The target is a DUF4806 domain-containing protein from Aphidinae, and the sequence shown may be just one domain of it.

Target sequence: MSADCPLPIDNEIDLNILEDKTLGDLKFKNNLIHELSCVGGKHLKAAVKRIMSKLFTNSFLSMFSFSGKKGKKKFCDLFILPIILKSIKKQLKFKNTSDHEIEEPIKIYLAQAPFADKNKK

Starting nanobody binder, numbered sequentially along the chain: QVQLVESGGGLVQSGDSLRLSCTASGRPFIRFSMGWYRQAPGKRRELVADIAGYGYTDYADSVKGRFTISRDNTKDTVYLQMNSLKPEDTAVYYCNARRTSIDLDYWGKGTQVTVSS

The two are predicted to dock like this:
Amino acid sequence: MSADCPLPIDNEIDLNILEDKTLGDLKFKNNLIHELSCVGGKHLKAAVKRIMSKLFTNSFLSMFSFSGKKGKKKFCDLFILPIILKSIKKQLKFKNTSDHEIEEPIKIYLAQAPFADKNKK
Amino acid sequence: QVQLVESGGGLVQSGDSLRLSCTASGRPFIRFSMGWYRQAPGKRRELVADIAGYGYTDYADSVKGRFTISRDNTKDTVYLQMNSLKPEDTAVYYCNARRTSIDLDYWGKGTQVTVSS
């Protein structure tokens, strides 16, 4: 898995490779969902944050917003989004969580990504 | 290279319905997000509706509840069902195919929709 599609993703080429594999390789897709479902988190926001940071660098995510406003790339176009949603719902304590509830912390994480590395000293 | 052919435009009365179709050829359709944009005279091209390859939809506020985007991946076709049409919906409607991960955009030539009062 990691040798074929290195995580976190920090460029468009690796994003495209990951998405192509999730579309064309069911075993890879299911293994990725399982791996992401195991990153933990006490509550929904923490679980989403851990999944997002495992999948993407903050510098790469700064190019995106959820709906693609003002020249940013549209995150909800990505085939990785339904994988994130499934990974959350695979966890017993989140199995009844709606897509909308999961998307909110994703939106927040994306909005914060441009500033995340600027505060590290 | 993706070719997009729109159809279904025309002249209708306020309150009527139209269904636009856009057929894609050249590349695997399921890997593209599809969208409808429109441009009225003197205005910028604006998003009307989007549908991701996996089915997520998004709409402009001005058309929510009246327009429905859908796709048929077996026919490589995206549709825009436009109900309760208003004169302000008058525009050239453009089909778009997009793959965000590699910055690909393709556009159709457009189809005119005219809604008279």

All structures and binding outcomes here come from a structure prediction model, and none has been measured in an assay.

Step 1. With p.Ile102Leu in place, the binder appears in the model to match the parent sequence, which is the starting design. This CDR3 substitution moves a branch on a hydrophobic side chain without changing its size. Neither version settles into a reliable position on the target, so there are no contacts to compare. The parent stays.

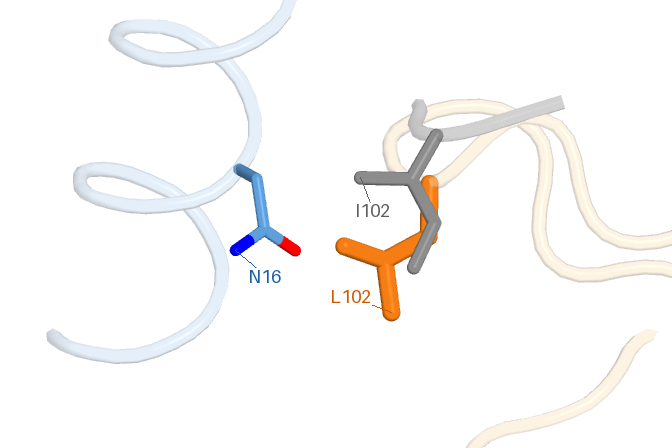
Binder substitution p.Ile102Leu and target Asn16, with the old side chain gray, the new one orange and the target blue, as in all the close-ups. Each close-up shows one of several predicted models, with close polar atoms joined by dashes; the text follows the consensus of the predictions, so the two can differ.

Step 2. In simulations of the complex, the p.Asp103Gly variant is predicted to bind about as favorably as the parent sequence. Glycine removes a negative charge from CDR3 and makes no consistent contact with the target. The aspartate seems to contribute little, but losing it brings no gain, and the substitution is not kept.

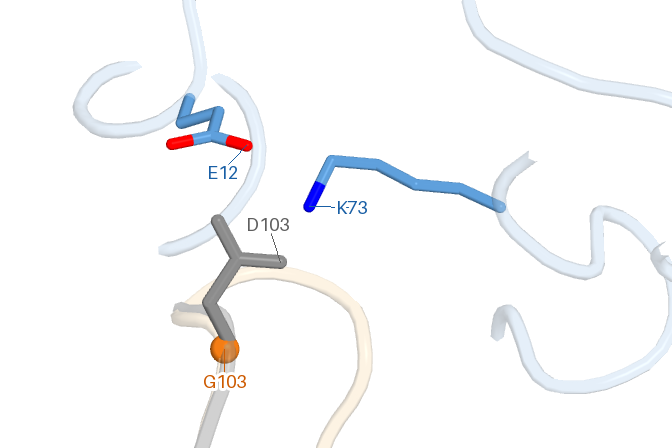
Binder substitution p.Asp103Gly with target Glu12 and Lys73.

Step 3. Were the binder to take on p.Tyr54Arg, the predicted result would be a loss of binding. An aromatic ring in CDR2 gives way to a flexible, positively charged chain. The ring may be useful, but with both complexes uncertain, contacts cannot tell us why. Tyr54 stays.

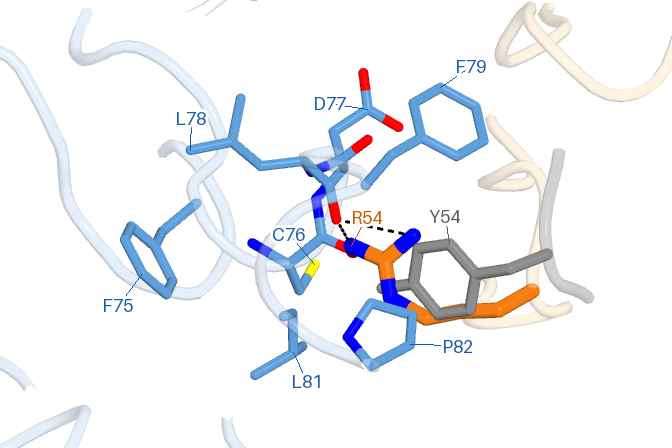
Binder substitution p.Tyr54Arg with target residues including Cys76, Phe79, Leu81 and Pro82.

Step 4. With p.Ser101Arg, the binder likely ranks below the parent sequence in predicted binding. Arginine needs much more room than serine and adds a charge to CDR3. Either could matter, and no dependable model of the interface separates them. The serine is retained.

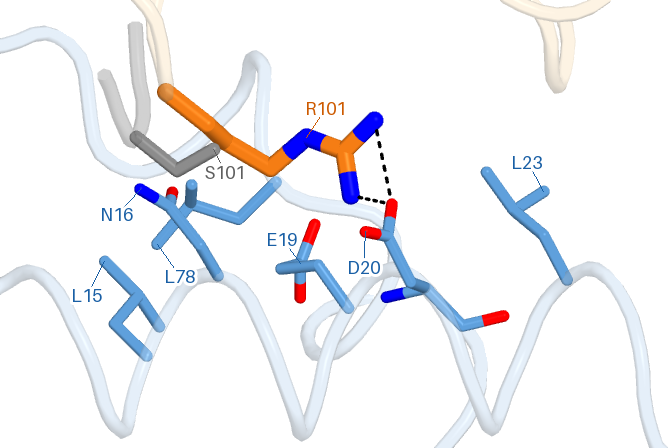
Binder substitution p.Ser101Arg with target residues including Leu15, Asn16, Glu19 and Asp20.

Step 5. Carrying p.Ala52Glu, the binder is predicted to underperform the parent sequence. A methyl group in CDR2 becomes a longer, acidic side chain, which is costly to bury without a partner. Placement on the target remains uncertain, so the cause is unresolved, and Ala52 stays.

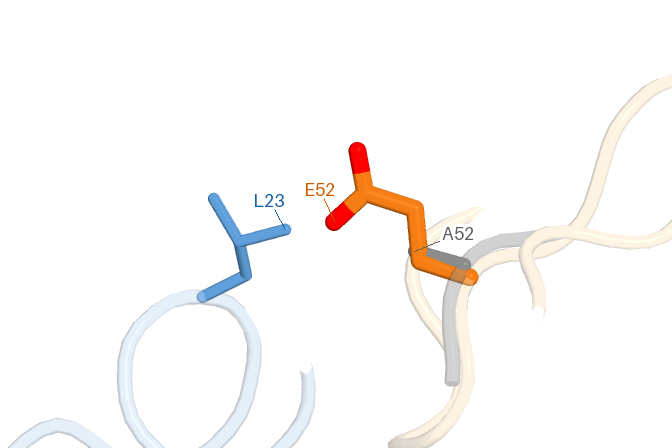
Binder substitution p.Ala52Glu with target Leu23, the old binder laid onto the new pose.

Step 6. In simulations, the p.Ser33Asn+p.Arg99Tyr variant is predicted to bind less favorably than the parent sequence. The pair enlarges a small polar residue in CDR1 and replaces a CDR3 charge with a ring. There are no trustworthy contacts to read, and neither substitution can be blamed alone. Both are dropped.

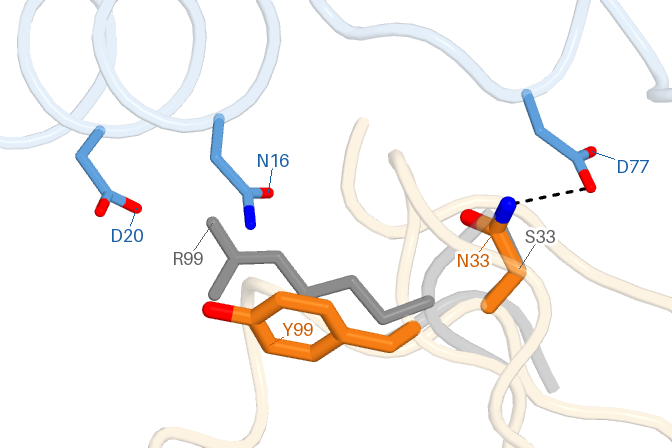
Binder substitutions p.Ser33Asn+p.Arg99Tyr with target Asn16, Asp20 and Asp77.

Step 7. Were the binder to take on p.Arg31Val+p.Asp103Asn, the predicted result would be an improvement in binding. The complex now has a well-defined arrangement. In CDR1, Val31 brushes target Leu23 and Phe79, hydrophobic helix residues that plausibly suit valine better than arginine. In CDR3, Asn103 hydrogen-bonds to target Glu12 and Lys73. Its neutral amide can both donate and accept, whereas aspartate would tend to repel the glutamate. We cannot divide the credit, and the double variant becomes the parent sequence.

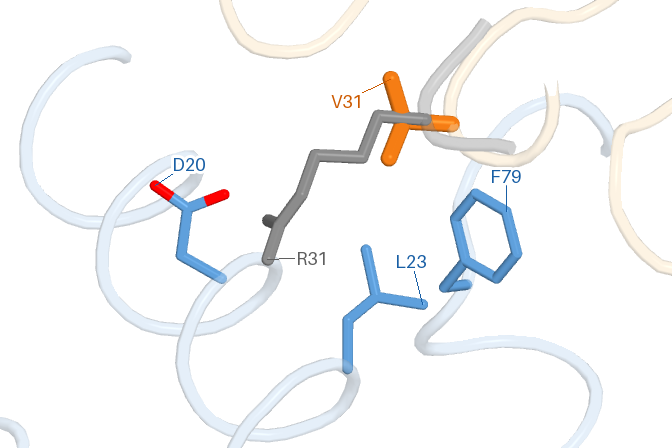
Binder substitution p.Arg31Val with target Asp20, Leu23 and Phe79.

Step 8. With p.Arg98Asp, the binder likely ranks far below the new parent sequence in predicted binding. Arg98, in CDR3, forms a salt bridge with target Asp77 while sitting near the like charge of target Lys74. Reversing the charge might seem to suit the lysine, but it removes the bridge and puts one acid near another, and the defined arrangement is lost. Pairing with Asp77 appears to outweigh any repulsion from Lys74, and Arg98 stays.

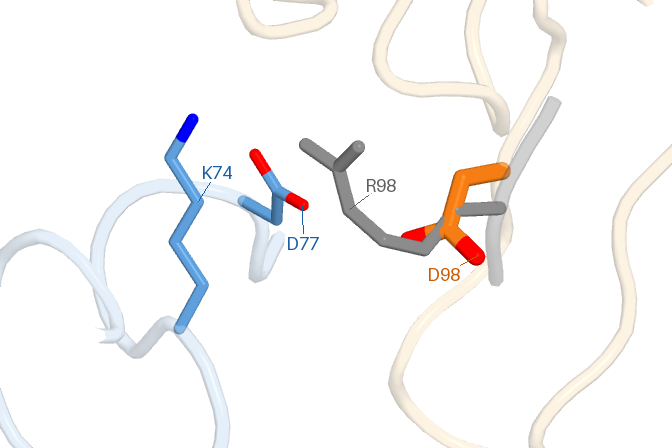
Binder substitution p.Arg98Asp with target Lys74 and Asp77.

Step 9. With p.Arg99Phe in place, the modelled binder falls well short of the parent sequence. The CDR3 arginine hydrogen-bonds to target Asn16 and forms a salt bridge with target Asp20, both on a helix. Phenylalanine can do neither, and the model no longer places the binder reliably. This polar patch probably prefers a charged donor to a ring, which would also fit step 6. Arg99 is retained.

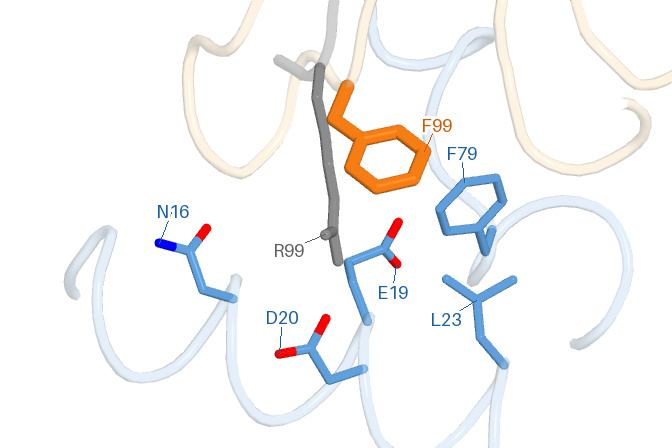
Binder substitution p.Arg99Phe with target Asn16, Glu19, Asp20, Leu23 and Phe79.

Step 10. In simulations, the p.Ile30Ser variant is predicted to bind more favorably than the parent sequence. Ile30, in CDR1, only grazes target Phe79, and serine makes no lasting contact, so the interesting changes lie elsewhere. Binder Tyr54 gains packing against target Leu85 and a hydrogen bond to target Glu103, giving up its bond to the backbone of target Cys76. Binder Arg98 now rests against target Lys74, while binder Asp58 loses its salt bridge to that lysine. The smaller side chain may let the loops settle differently, though the benefit is indirect. This variant becomes the parent sequence.

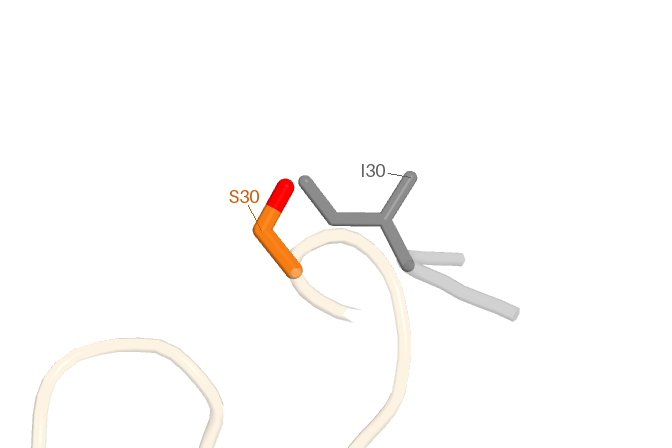
Binder substitution p.Ile30Ser, with no target residue close enough to be drawn.

Step 11. Were the binder to take on p.Thr100Asp, the predicted result would be a large loss of binding. Thr100, in CDR3, lies against target Asp77 and hydrogen-bonds to it. Aspartate replaces that hydroxyl donor with a negative charge, and the complex becomes ill-defined. As in step 8, an acid near Asp77 is the likely trouble. Thr100 stays.

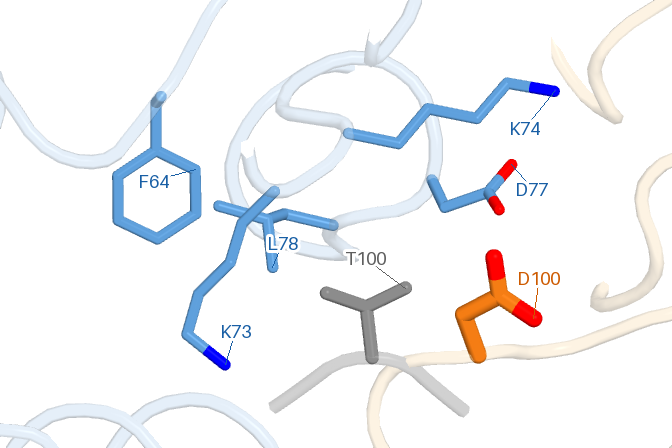
Binder substitution p.Thr100Asp with target residues including Lys73, Lys74 and Asp77.

Step 12. With p.Tyr54Leu, the binder likely ranks far below the parent sequence in predicted binding. The tyrosine ring covers target Leu81, Pro82 and Leu85 on a helix, while its hydroxyl can reach target Glu103. Leucine is hydrophobic but shorter, with no flat face or hydroxyl, and the variant has no reliable placement. Together with the arginine of step 3, this suggests that the site wants an aromatic ring, ideally with a polar tip. Tyr54 is retained.

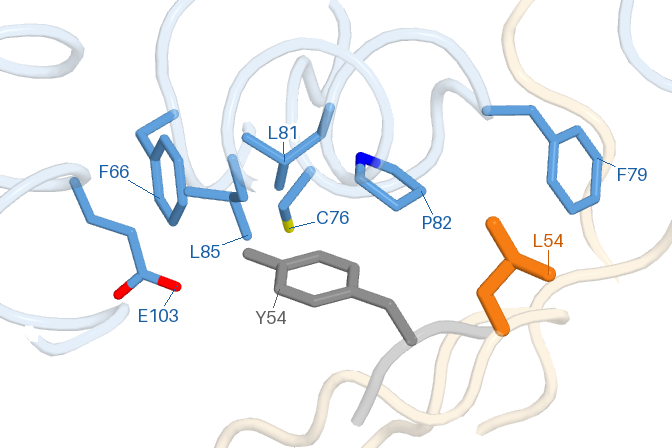
Binder substitution p.Tyr54Leu with target residues including Leu81, Pro82, Leu85 and Glu103.

Step 13. With p.Arg98Pro+p.Ser101Tyr in place, the binder is predicted to underperform the parent sequence by a wide margin. Proline removes Arg98's salt bridge to target Asp77 and its packing against that residue and Lys74, and it constrains the CDR3 backbone. Tyrosine adds bulk where Ser101 nestles against target Leu15 and Glu19. The model cannot place this variant with confidence. Either substitution could be responsible, and neither is kept.

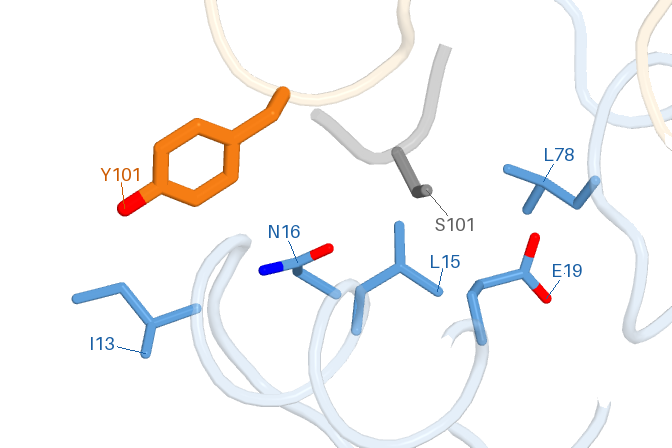
Binder substitution p.Ser101Tyr with target residues including Leu15, Asn16 and Glu19, the variant laid onto the earlier design's pose.

Step 14. In simulations, the p.Tyr56His variant is predicted to bind less favorably than the parent sequence. Tyr56, in CDR2, sits against target Phe66, Cys76 and Glu103. The smaller histidine keeps Phe66 and Cys76 but no longer reaches Glu103. Binder Tyr54 also loses its contacts with target Leu85 and Glu103 and returns to the Cys76 backbone, undoing its shift in step 10. The larger ring may therefore help position its neighbor as well as cover the target. Tyr56 stays.

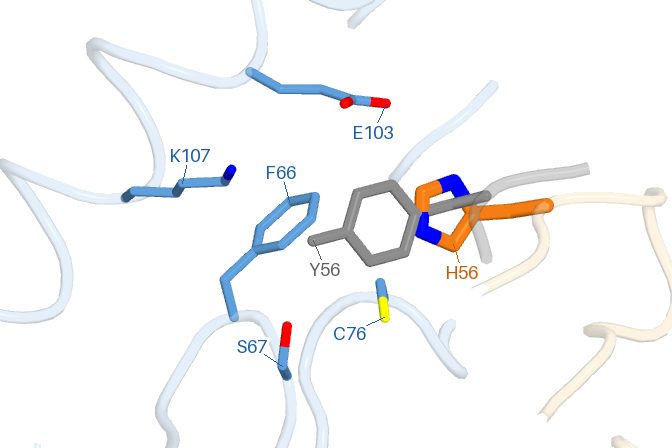
Binder substitution p.Tyr56His with target Phe66, Ser67, Cys76, Glu103 and Lys107.

Step 15. Were the binder to take on p.Arg98Gly+p.Ile102Phe, the predicted result would be a loss of binding. Gly98 makes only glancing contact with target Asp77, and the salt bridge is gone. Phe102 lies against target Asn16 and bonds to it through its own backbone, where isoleucine only skims it. Meanwhile, binder Thr100 loses packing against target Asp77, and binder Ser101 against target Leu15. The missing arginine is a plausible cause, given step 8, but the effect of Phe102 alone is unknown. The parent stays.

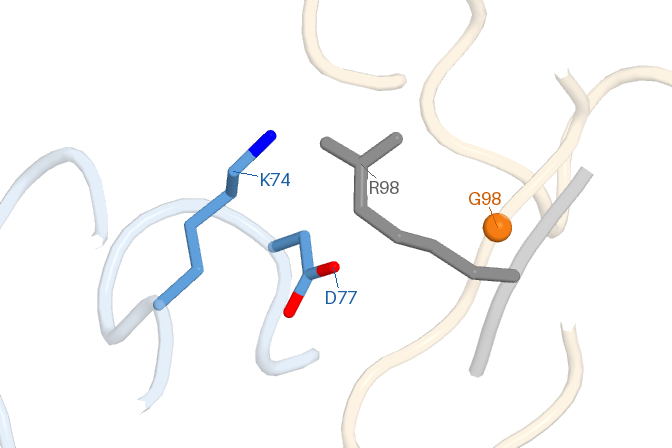
Binder substitution p.Arg98Gly with target Lys74 and Asp77.

Step 16. With p.Gly53His, the binder likely ranks far above the parent sequence in predicted binding. Gly53, in CDR2, has no persistent contact with the target. Histidine packs against target Asp77, Phe79 and Pro82 and hydrogen-bonds to the backbone of target Asp77 and Leu78. Binder Ala52 also comes to rest against target Cys76. A compact ring with polar nitrogens seems able to fill unused space while satisfying the backbone beside it. This variant becomes the parent sequence.

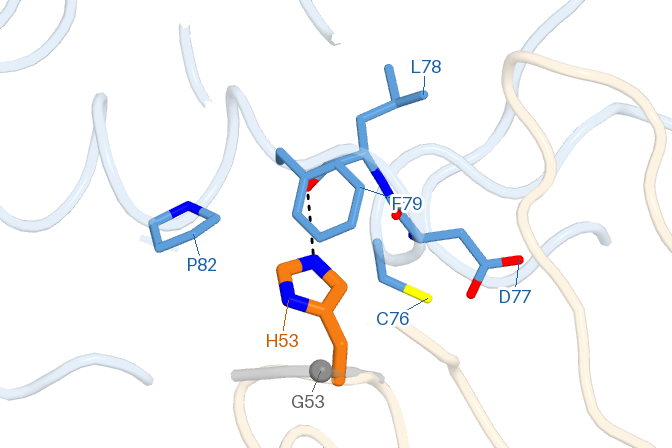
Binder substitution p.Gly53His with target Cys76, Asp77, Leu78, Phe79 and Pro82.

Step 17. With p.His53Tyr in place, the modelled binder falls far behind that parent sequence. Tyrosine still packs against target Phe79 and Pro82, but the backbone hydrogen bonds and the packing against Asp77 disappear. Binder Tyr54 also loses its packing against target Cys76. An aromatic ring alone is evidently not enough, and histidine's size and nitrogen positions probably matter. His53 is retained.

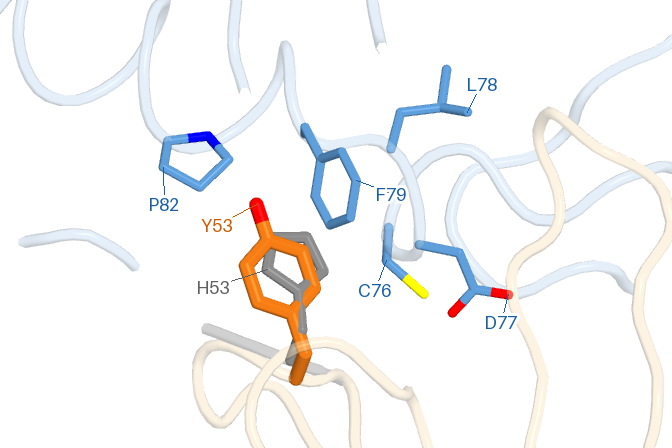
Binder substitution p.His53Tyr with target Cys76, Asp77, Leu78, Phe79 and Pro82.

The best design is the one from step 16, carrying p.Ile30Ser+p.Arg31Val+p.Gly53His+p.Asp103Asn. It is predicted to bind far better than the starting design, and its interface is modelled with confidence.

Final binder sequence: QVQLVESGGGLVQSGDSLRLSCTASGRPFSVFSMGWYRQAPGKRRELVADIAHYGYTDYADSVKGRFTISRDNTKDTVYLQMNSLKPEDTAVYYCNARRTSINLDYWGKGTQVTVSS

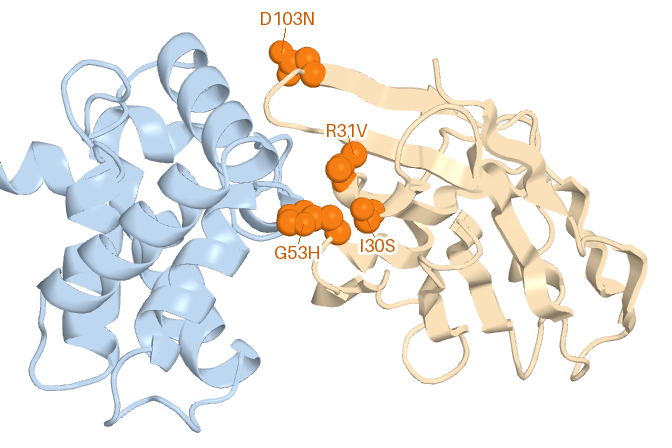
The whole final complex, with the target pale blue, the binder pale orange and the side chains that differ from the start shown as orange spheres.

The predictions favor a binder that surrounds target Asp77 with hydrogen-bond donors and positive charge. Binder Arg98 supplies the salt bridge, Ser33 and Thr100 supply hydrogen bonds, and His53 engages the backbone of Asp77 and Leu78. Next to this polar center, they favor tyrosines in CDR2. Tyr54 covers target Cys76, Leu81, Pro82 and Leu85 and bonds to Glu103, while Tyr56 lies against target Phe66, Cys76 and Lys107.

Around the edges, the preferred designs keep small side chains at binder positions 30, 52 and 101, and hydrophobic Val31 against target Leu23 and Phe79. Binder Asn103 bonds to target Lys73, and binder Asp50 and Asp58 pair with target Lys74 and Lys69, though none of these three contacts is tested in isolation. Arginine is favored over phenylalanine at binder position 99, even though its contacts with target Asn16 and Asp20 are not evident in the final model.

The predictions argue against acids at binder positions 52, 98 and 100, arginine at 54 or 101, leucine at 54, histidine at 56 and tyrosine at 53. Above all, they favor keeping the polar network around target Asp77 intact, with rings of the appropriate size packed beside it.